# Designing a small helical binder against a histidine kinase/HSP90-like ATPase domain

The target is a histidine kinase/HSP90-like ATPase domain-containing protein from Arcticibacter; the sequence shown may be just one domain of it. The binder is a 64-residue minibinder. Structures and rankings alike are computed: no effect described here has been tested at the bench, and each is a model's prediction.

Target sequence: MSIKKTFHFNNKSAEIFPLMNEIVSYIKDYVPALSNIERLIPYQHVLVELLTNAVKHAGADSSLFSIEITEKEVTIIKTDNGNSFYLNKCGSFPLHVSFEGQQVEIRKDALYCLYGIIHSAHSLVFKVVEYPLYFKEEVTSLYEHYGLLILIKSSNHVSYRIDPETGLNHFIVTIII

Starting binder sequence: MSPLARVLRRQPHAFRLYELLIEEPNEDAQYYLTEELKRERDKGKITEEEAEQAIEQAEEDARQ

## The site

The target offers three surfaces. One helix carries F17, with S13, M20 and N21 nearby. A second runs from I41 through H45, V48, E49 and T52 to K56, so it is greasy in places and charged in others. The third is a loop and helix containing Y143, Y146, L149 and I150.

The binder answers mainly with helix 2 and helix 3. In helix 2, P12 and F15 lie against the target's tyrosines, L17 and L20 against F17, R16 pairs with E49, and E23 pairs with K56. N26, in the loop that follows, also touches F17. In helix 3, D28, A29 and Y32 meet F17, Y32 hydrogen-bonds to N21, E36 hydrogen-bonds to H45, and R39 covers I41. From helix 1, the backbone of R9 hydrogen-bonds to Y143.

## E19D

E19 sits in binder helix 2 and makes no steady contact with the target. What should a shorter side chain with the same negative charge do here?

Predicted affinity is essentially unchanged, and the working design stays as it is. D19 only grazes the target's Y146, while P12 picks up a contact with L149. Keeping the acid probably matters more here than its length.

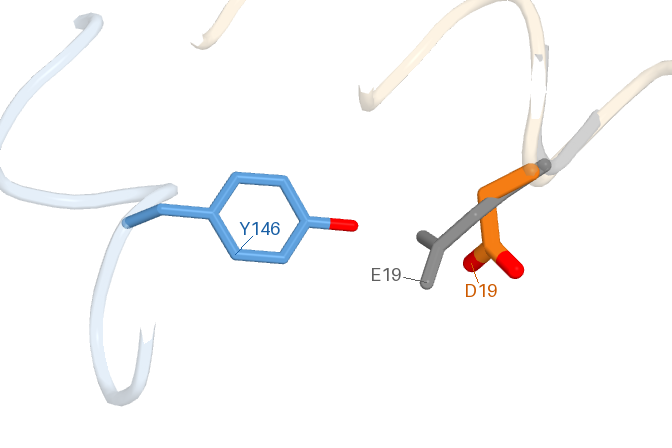
The E19D substitution in close-up, with the old side chain in gray, the new one in orange and the target's Y146 in blue. These views use one predicted model apiece and draw its polar contacts as dashes; the text counts only contacts that most of the models share.

## E19Y

Now the same binder position receives a large aromatic ring in place of the acid. E19 has no firm partner to lose, and the target's K56 and Y146 are in the neighborhood. Does the ring find a use?

The variant ranks far worse, so E19 is kept. Y19 makes only slight contact with K56. A likely reason is that the substitution removes a negative charge near a lysine and gains little contact in return.

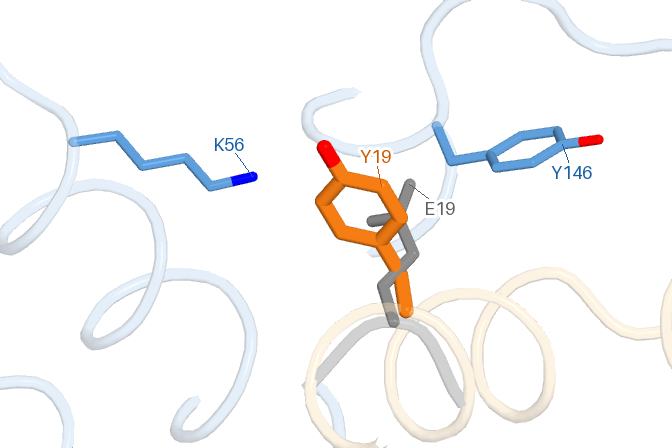
Close-up of E19Y, with the target's K56 and Y146 drawn.

## E19Q

Glutamine is close to glutamate in size but carries no charge. With E19 making no steady contact, is the charge itself worth anything?

Predicted affinity is lower, and the working design again keeps E19. Q19 has no steady target contact either, so the contact list alone doesn't explain the drop. Since size barely changes, loss of the negative charge is the plausible cause.

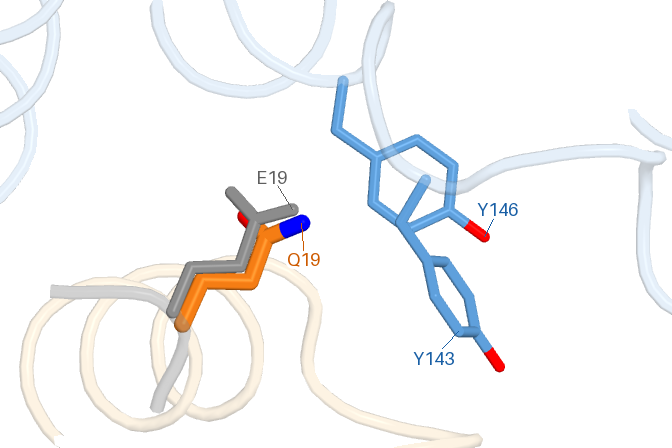
Close-up of E19Q, with the target's Y143 and Y146 drawn.

## L20E

L20, in binder helix 2, lies against the target's F17. K56 is also within reach of a longer, charged side chain. Can a new salt bridge pay for a lost greasy contact?

It can't, according to the model: the variant ranks far worse, and L20 remains. E20 does form the salt bridge with K56, but the contact with F17 is gone. The likely cost is placing a charge where the aromatic ring favors a nonpolar neighbor.

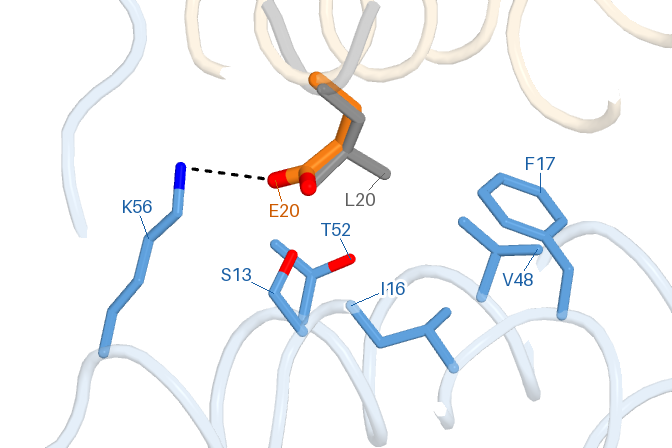
Close-up of L20E, with the target's S13, I16, F17, V48, T52 and K56 drawn.

## E23R

In the working design, E23 of helix 2 forms a salt bridge with the target's K56. This substitution reverses its charge. How much depends on that pairing?

The variant ranks worse and isn't carried forward. R23 now sits near K56 with the same positive charge, which should be unfavorable. The binder's E19 turns to K56 and forms a salt bridge of its own, yet that doesn't restore the predicted affinity.

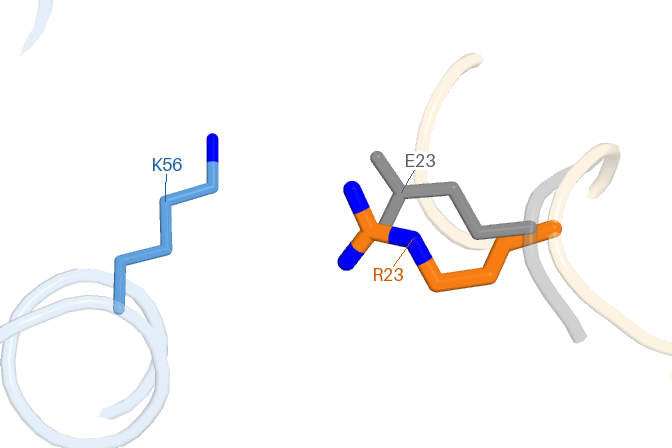
Close-up of E23R, with the target's K56 drawn.

## E35Q

E35 lies in binder helix 3 and has no steady contact with the target. Would removing its charge be felt across the interface?

No clear difference appears: the variant ranks about level with the working design, which keeps E35. Q35 has no steady target contact either. The simplest reading is that this side chain is too far from the target for its charge to matter much.

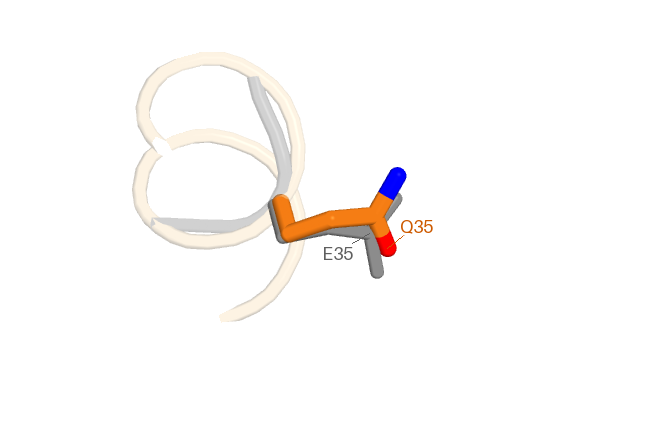
Close-up of E35Q, where no target residue is close enough to be drawn.

## P12G

P12, in helix 2, rests against three target residues: Y143, Y146 and I150. Glycine has no side chain beyond a hydrogen. What remains of this contact?

Predicted affinity is lower, so P12 stays. G12 has only light contact with E144, H145 and I150. Elsewhere, R16 adds packing against E49 and E19 forms a salt bridge with K56, but these gains don't make up the difference. Loss of nonpolar surface beside the two tyrosines is the likely reason.

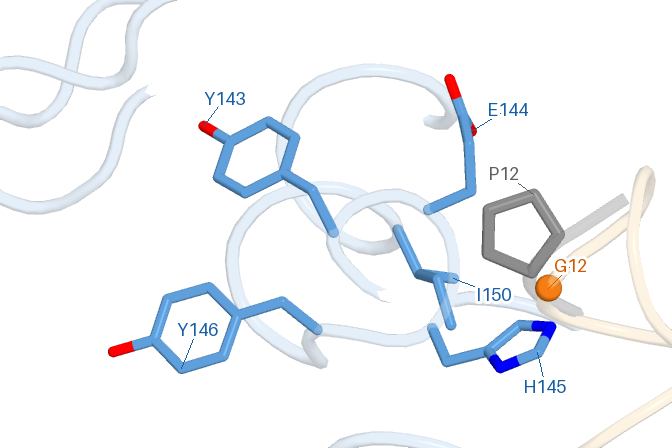
Close-up of P12G, with the target's Y143, E144, H145, Y146 and I150 drawn.

## L20V

Back at L20, which lies against F17, the replacement is now nonpolar too, but smaller. Is greasy character enough, or does size count?

The variant ranks worse, and leucine is retained. V20 makes only weak contact with F17 and T52. Valine keeps the right polarity, so its smaller side chain probably leaves the aromatic ring less well covered.

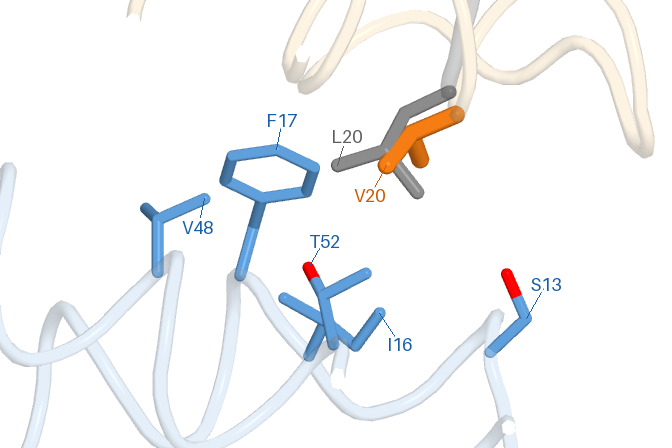
Close-up of L20V, with the target's S13, I16, F17, V48 and T52 drawn.

## H13Q

H13 of binder helix 2 touches H45 and V48 on the target. Glutamine is also polar but has no aromatic ring. Does the ring matter?

Predicted affinity holds about steady, so H13 is kept. Q13 still lies against H45 but no longer against V48. One polar side chain has replaced another, and the ring seems to offer no special advantage.

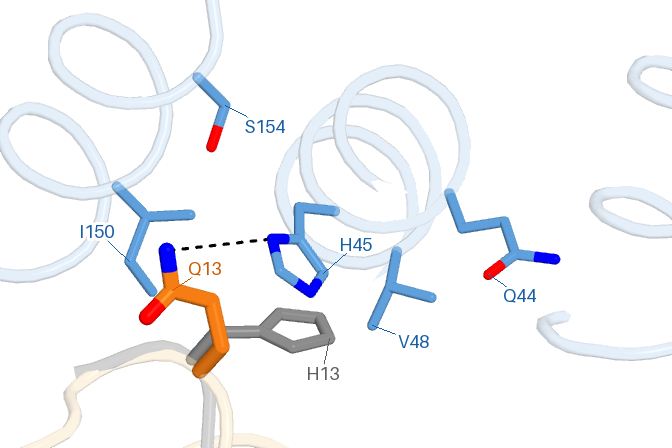
Close-up of H13Q, with the target's Q44, H45, V48, I150 and S154 drawn.

## L8R

L8 belongs to binder helix 1, at the edge of the interface, where it has slight contact with the target's Y143. Arginine is longer and positively charged. Might it reach the tyrosine better?

It does reach it, yet the variant ranks worse and L8 stays in place. R8 makes fuller contact with Y143 than leucine did. The contacts therefore don't explain the result, and its cause is left open.

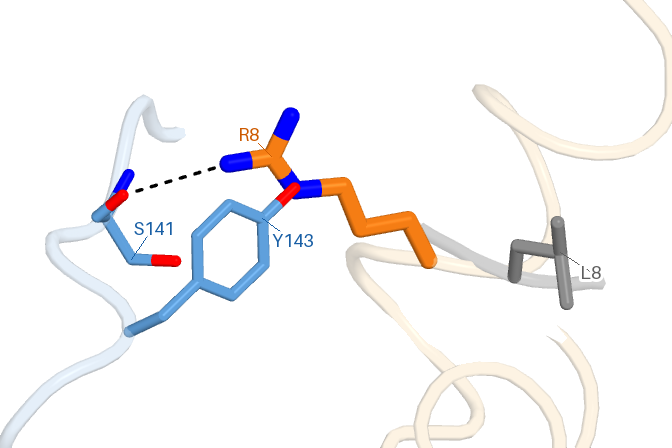
Close-up of L8R, with the target's S141 and Y143 drawn.

## E36R

In helix 3, E36 forms a hydrogen bond with the target's H45. Arginine could also hydrogen-bond in principle, but it brings the opposite charge. Will H45 accept the exchange?

The variant ranks far worse, and the working design keeps E36. R36 has only marginal contact with H45, and the hydrogen bond is lost. That loss, together with the reversed charge, is the probable reason.

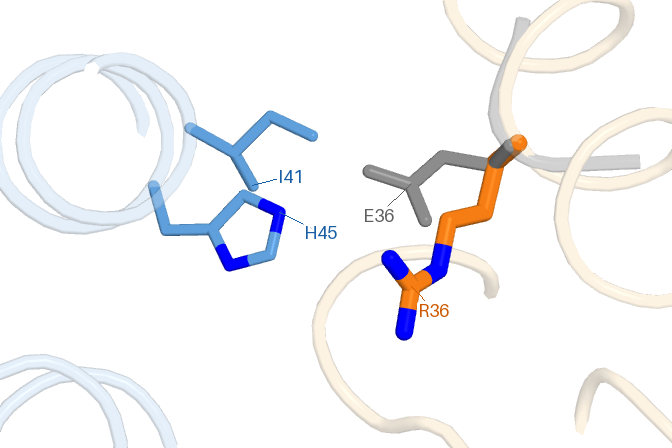
Close-up of E36R, with the target's I41 and H45 drawn.

## A29L

A29 is a small residue in helix 3, resting against the target's F17. Leucine is just as nonpolar and considerably larger. Does more greasy surface help?

Here the predicted affinity is much lower, and alanine is kept. L29 still touches F17, but the neighboring D28 loses its own contact with that ring. The bigger side chain probably crowds a space that suits a small one.

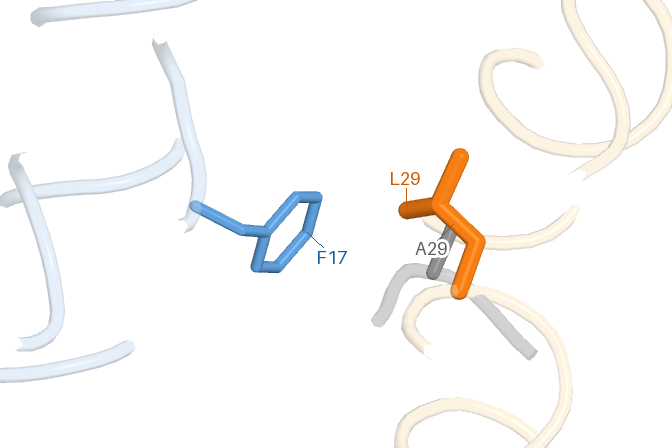
Close-up of A29L, with the target's F17 drawn.

## H13I

Position 13 of helix 2 returns, with H13 still touching H45 and V48. This time the replacement is nonpolar and branched. What does a greasy side chain make of this spot?

The variant ranks better, and I13 joins the working design. I13 keeps the contact with H45 and gives up V48 for I150. A nonpolar side chain meeting the equally nonpolar I150 is a reasonable explanation.

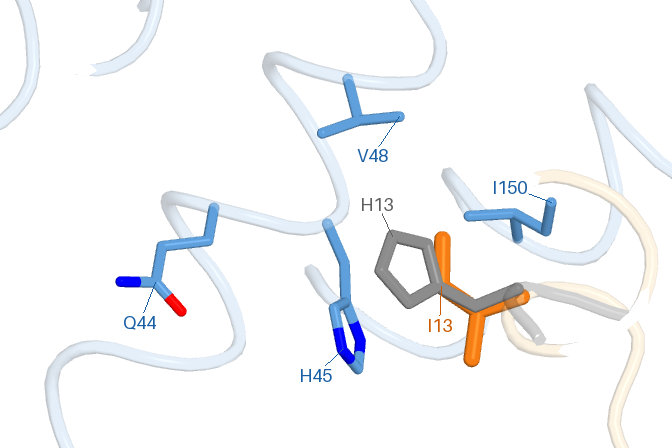
Close-up of H13I, with the target's Q44, H45, V48 and I150 drawn.

## K45I

K45 sits in a binder loop, without steady contact with the target. Isoleucine swaps its positive charge for a greasy side chain. Does the interface notice?

Hardly: the two designs rank about the same, and K45 is left alone. I45 has no steady target contact either, which fits a position that takes little part in binding.

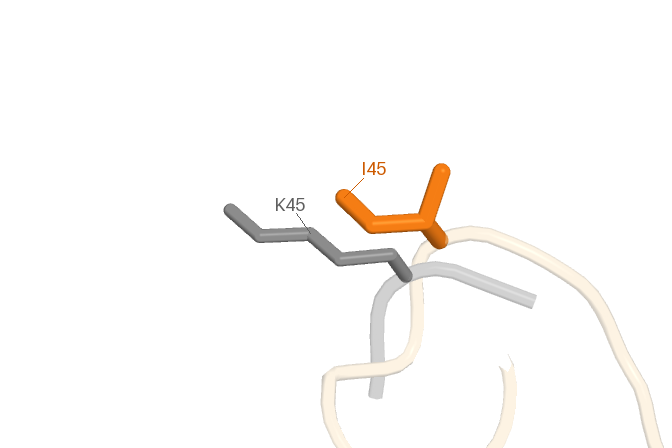
Close-up of K45I, where no target residue is close enough to be drawn.

## P25G

P25 occupies the loop between helices 2 and 3. It has no steady target contact itself, but its neighbor E24 hydrogen-bonds to the target's S13. What if the rigid proline becomes flexible glycine?

Predicted affinity is higher, and G25 is carried forward alongside I13. G25 touches nothing on the target. Its other neighbor, N26, now hydrogen-bonds to both the side chain and the backbone of S13 and lies against F17, while E24 loses its bond to S13. Glycine's flexibility may let the loop settle into this arrangement.

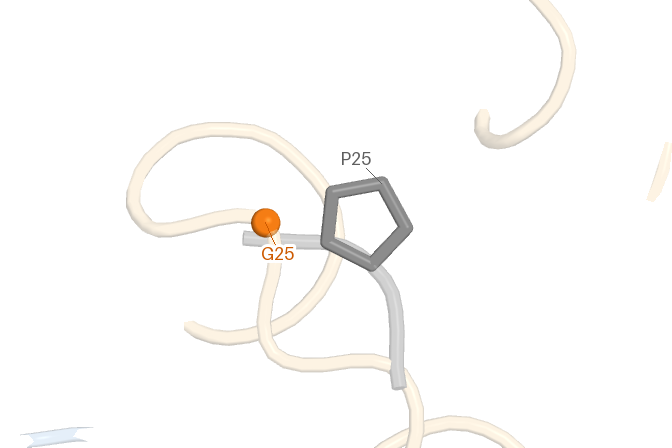
Close-up of P25G, where no target residue is close enough to be drawn.

## R39K

R39 of helix 3 lies against the target's I41. Lysine keeps the positive charge on a different side chain. Are the two interchangeable?

Not in this prediction: the variant ranks worse, and R39 is retained. K39 still covers I41, while P12, at a distance, loses its contact with L149. Charge is conserved, so it doesn't account for the drop, and the contacts give no clear reason.

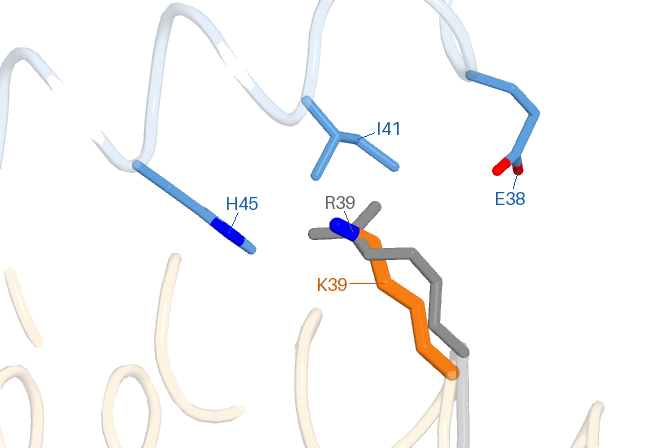
Close-up of R39K, with the target's E38, I41 and H45 drawn.

## The final design

The best design carries H13I and P25G, and it ranks far better than the start. The model is confident in its predicted interface.

Final binder sequence: MSPLARVLRRQPIAFRLYELLIEEGNEDAQYYLTEELKRERDKGKITEEEAEQAIEQAEEDARQ

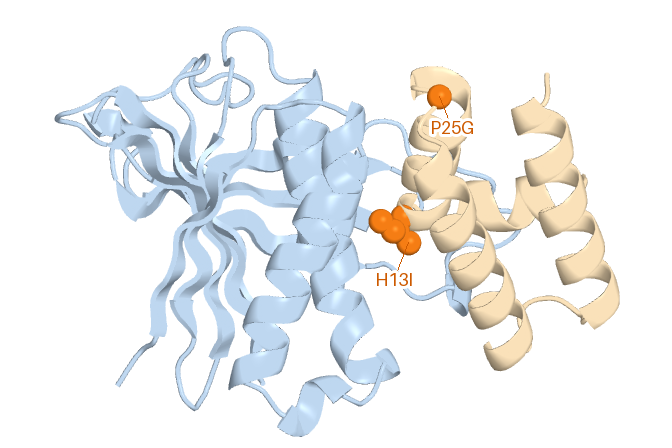
The whole final complex, with the target in pale blue, the binder in pale orange and the side chains that differ from the start as orange spheres.

## What this target wants from a binder

The predictions favor close, nonpolar cover over the target's F17. Position 20 wants a leucine: valine is too small and glutamate is charged. Position 29 wants to stay small, since leucine there ranks far worse. L17 and Y32 also meet F17, but no variant tests them.

Beside Y143, Y146 and I150, proline at position 12 does better than glycine. Position 13 tolerates histidine or glutamine and gains from isoleucine, which reaches I150.

Around K56, negative charge is the safer choice. Position 19 accepts glutamate or aspartate but not glutamine or tyrosine, and arginine at 23 is unfavorable. In the final design E24 pairs with K56 and E19 hydrogen-bonds to Y146, so the acids appear able to share the work. A salt bridge to K56 doesn't justify giving up L20.

At H45, glutamate at position 36 is favored over arginine. Near I41, arginine at 39 is favored over lysine, and leucine at 8 over arginine, though the contacts explain neither preference. R16, which pairs with E49, is untested.

Glycine at position 25 is worth keeping, probably for what it allows N26 to do at S13. Positions 35 and 45, away from the target, make little difference in the changes tried, so effort is better spent elsewhere.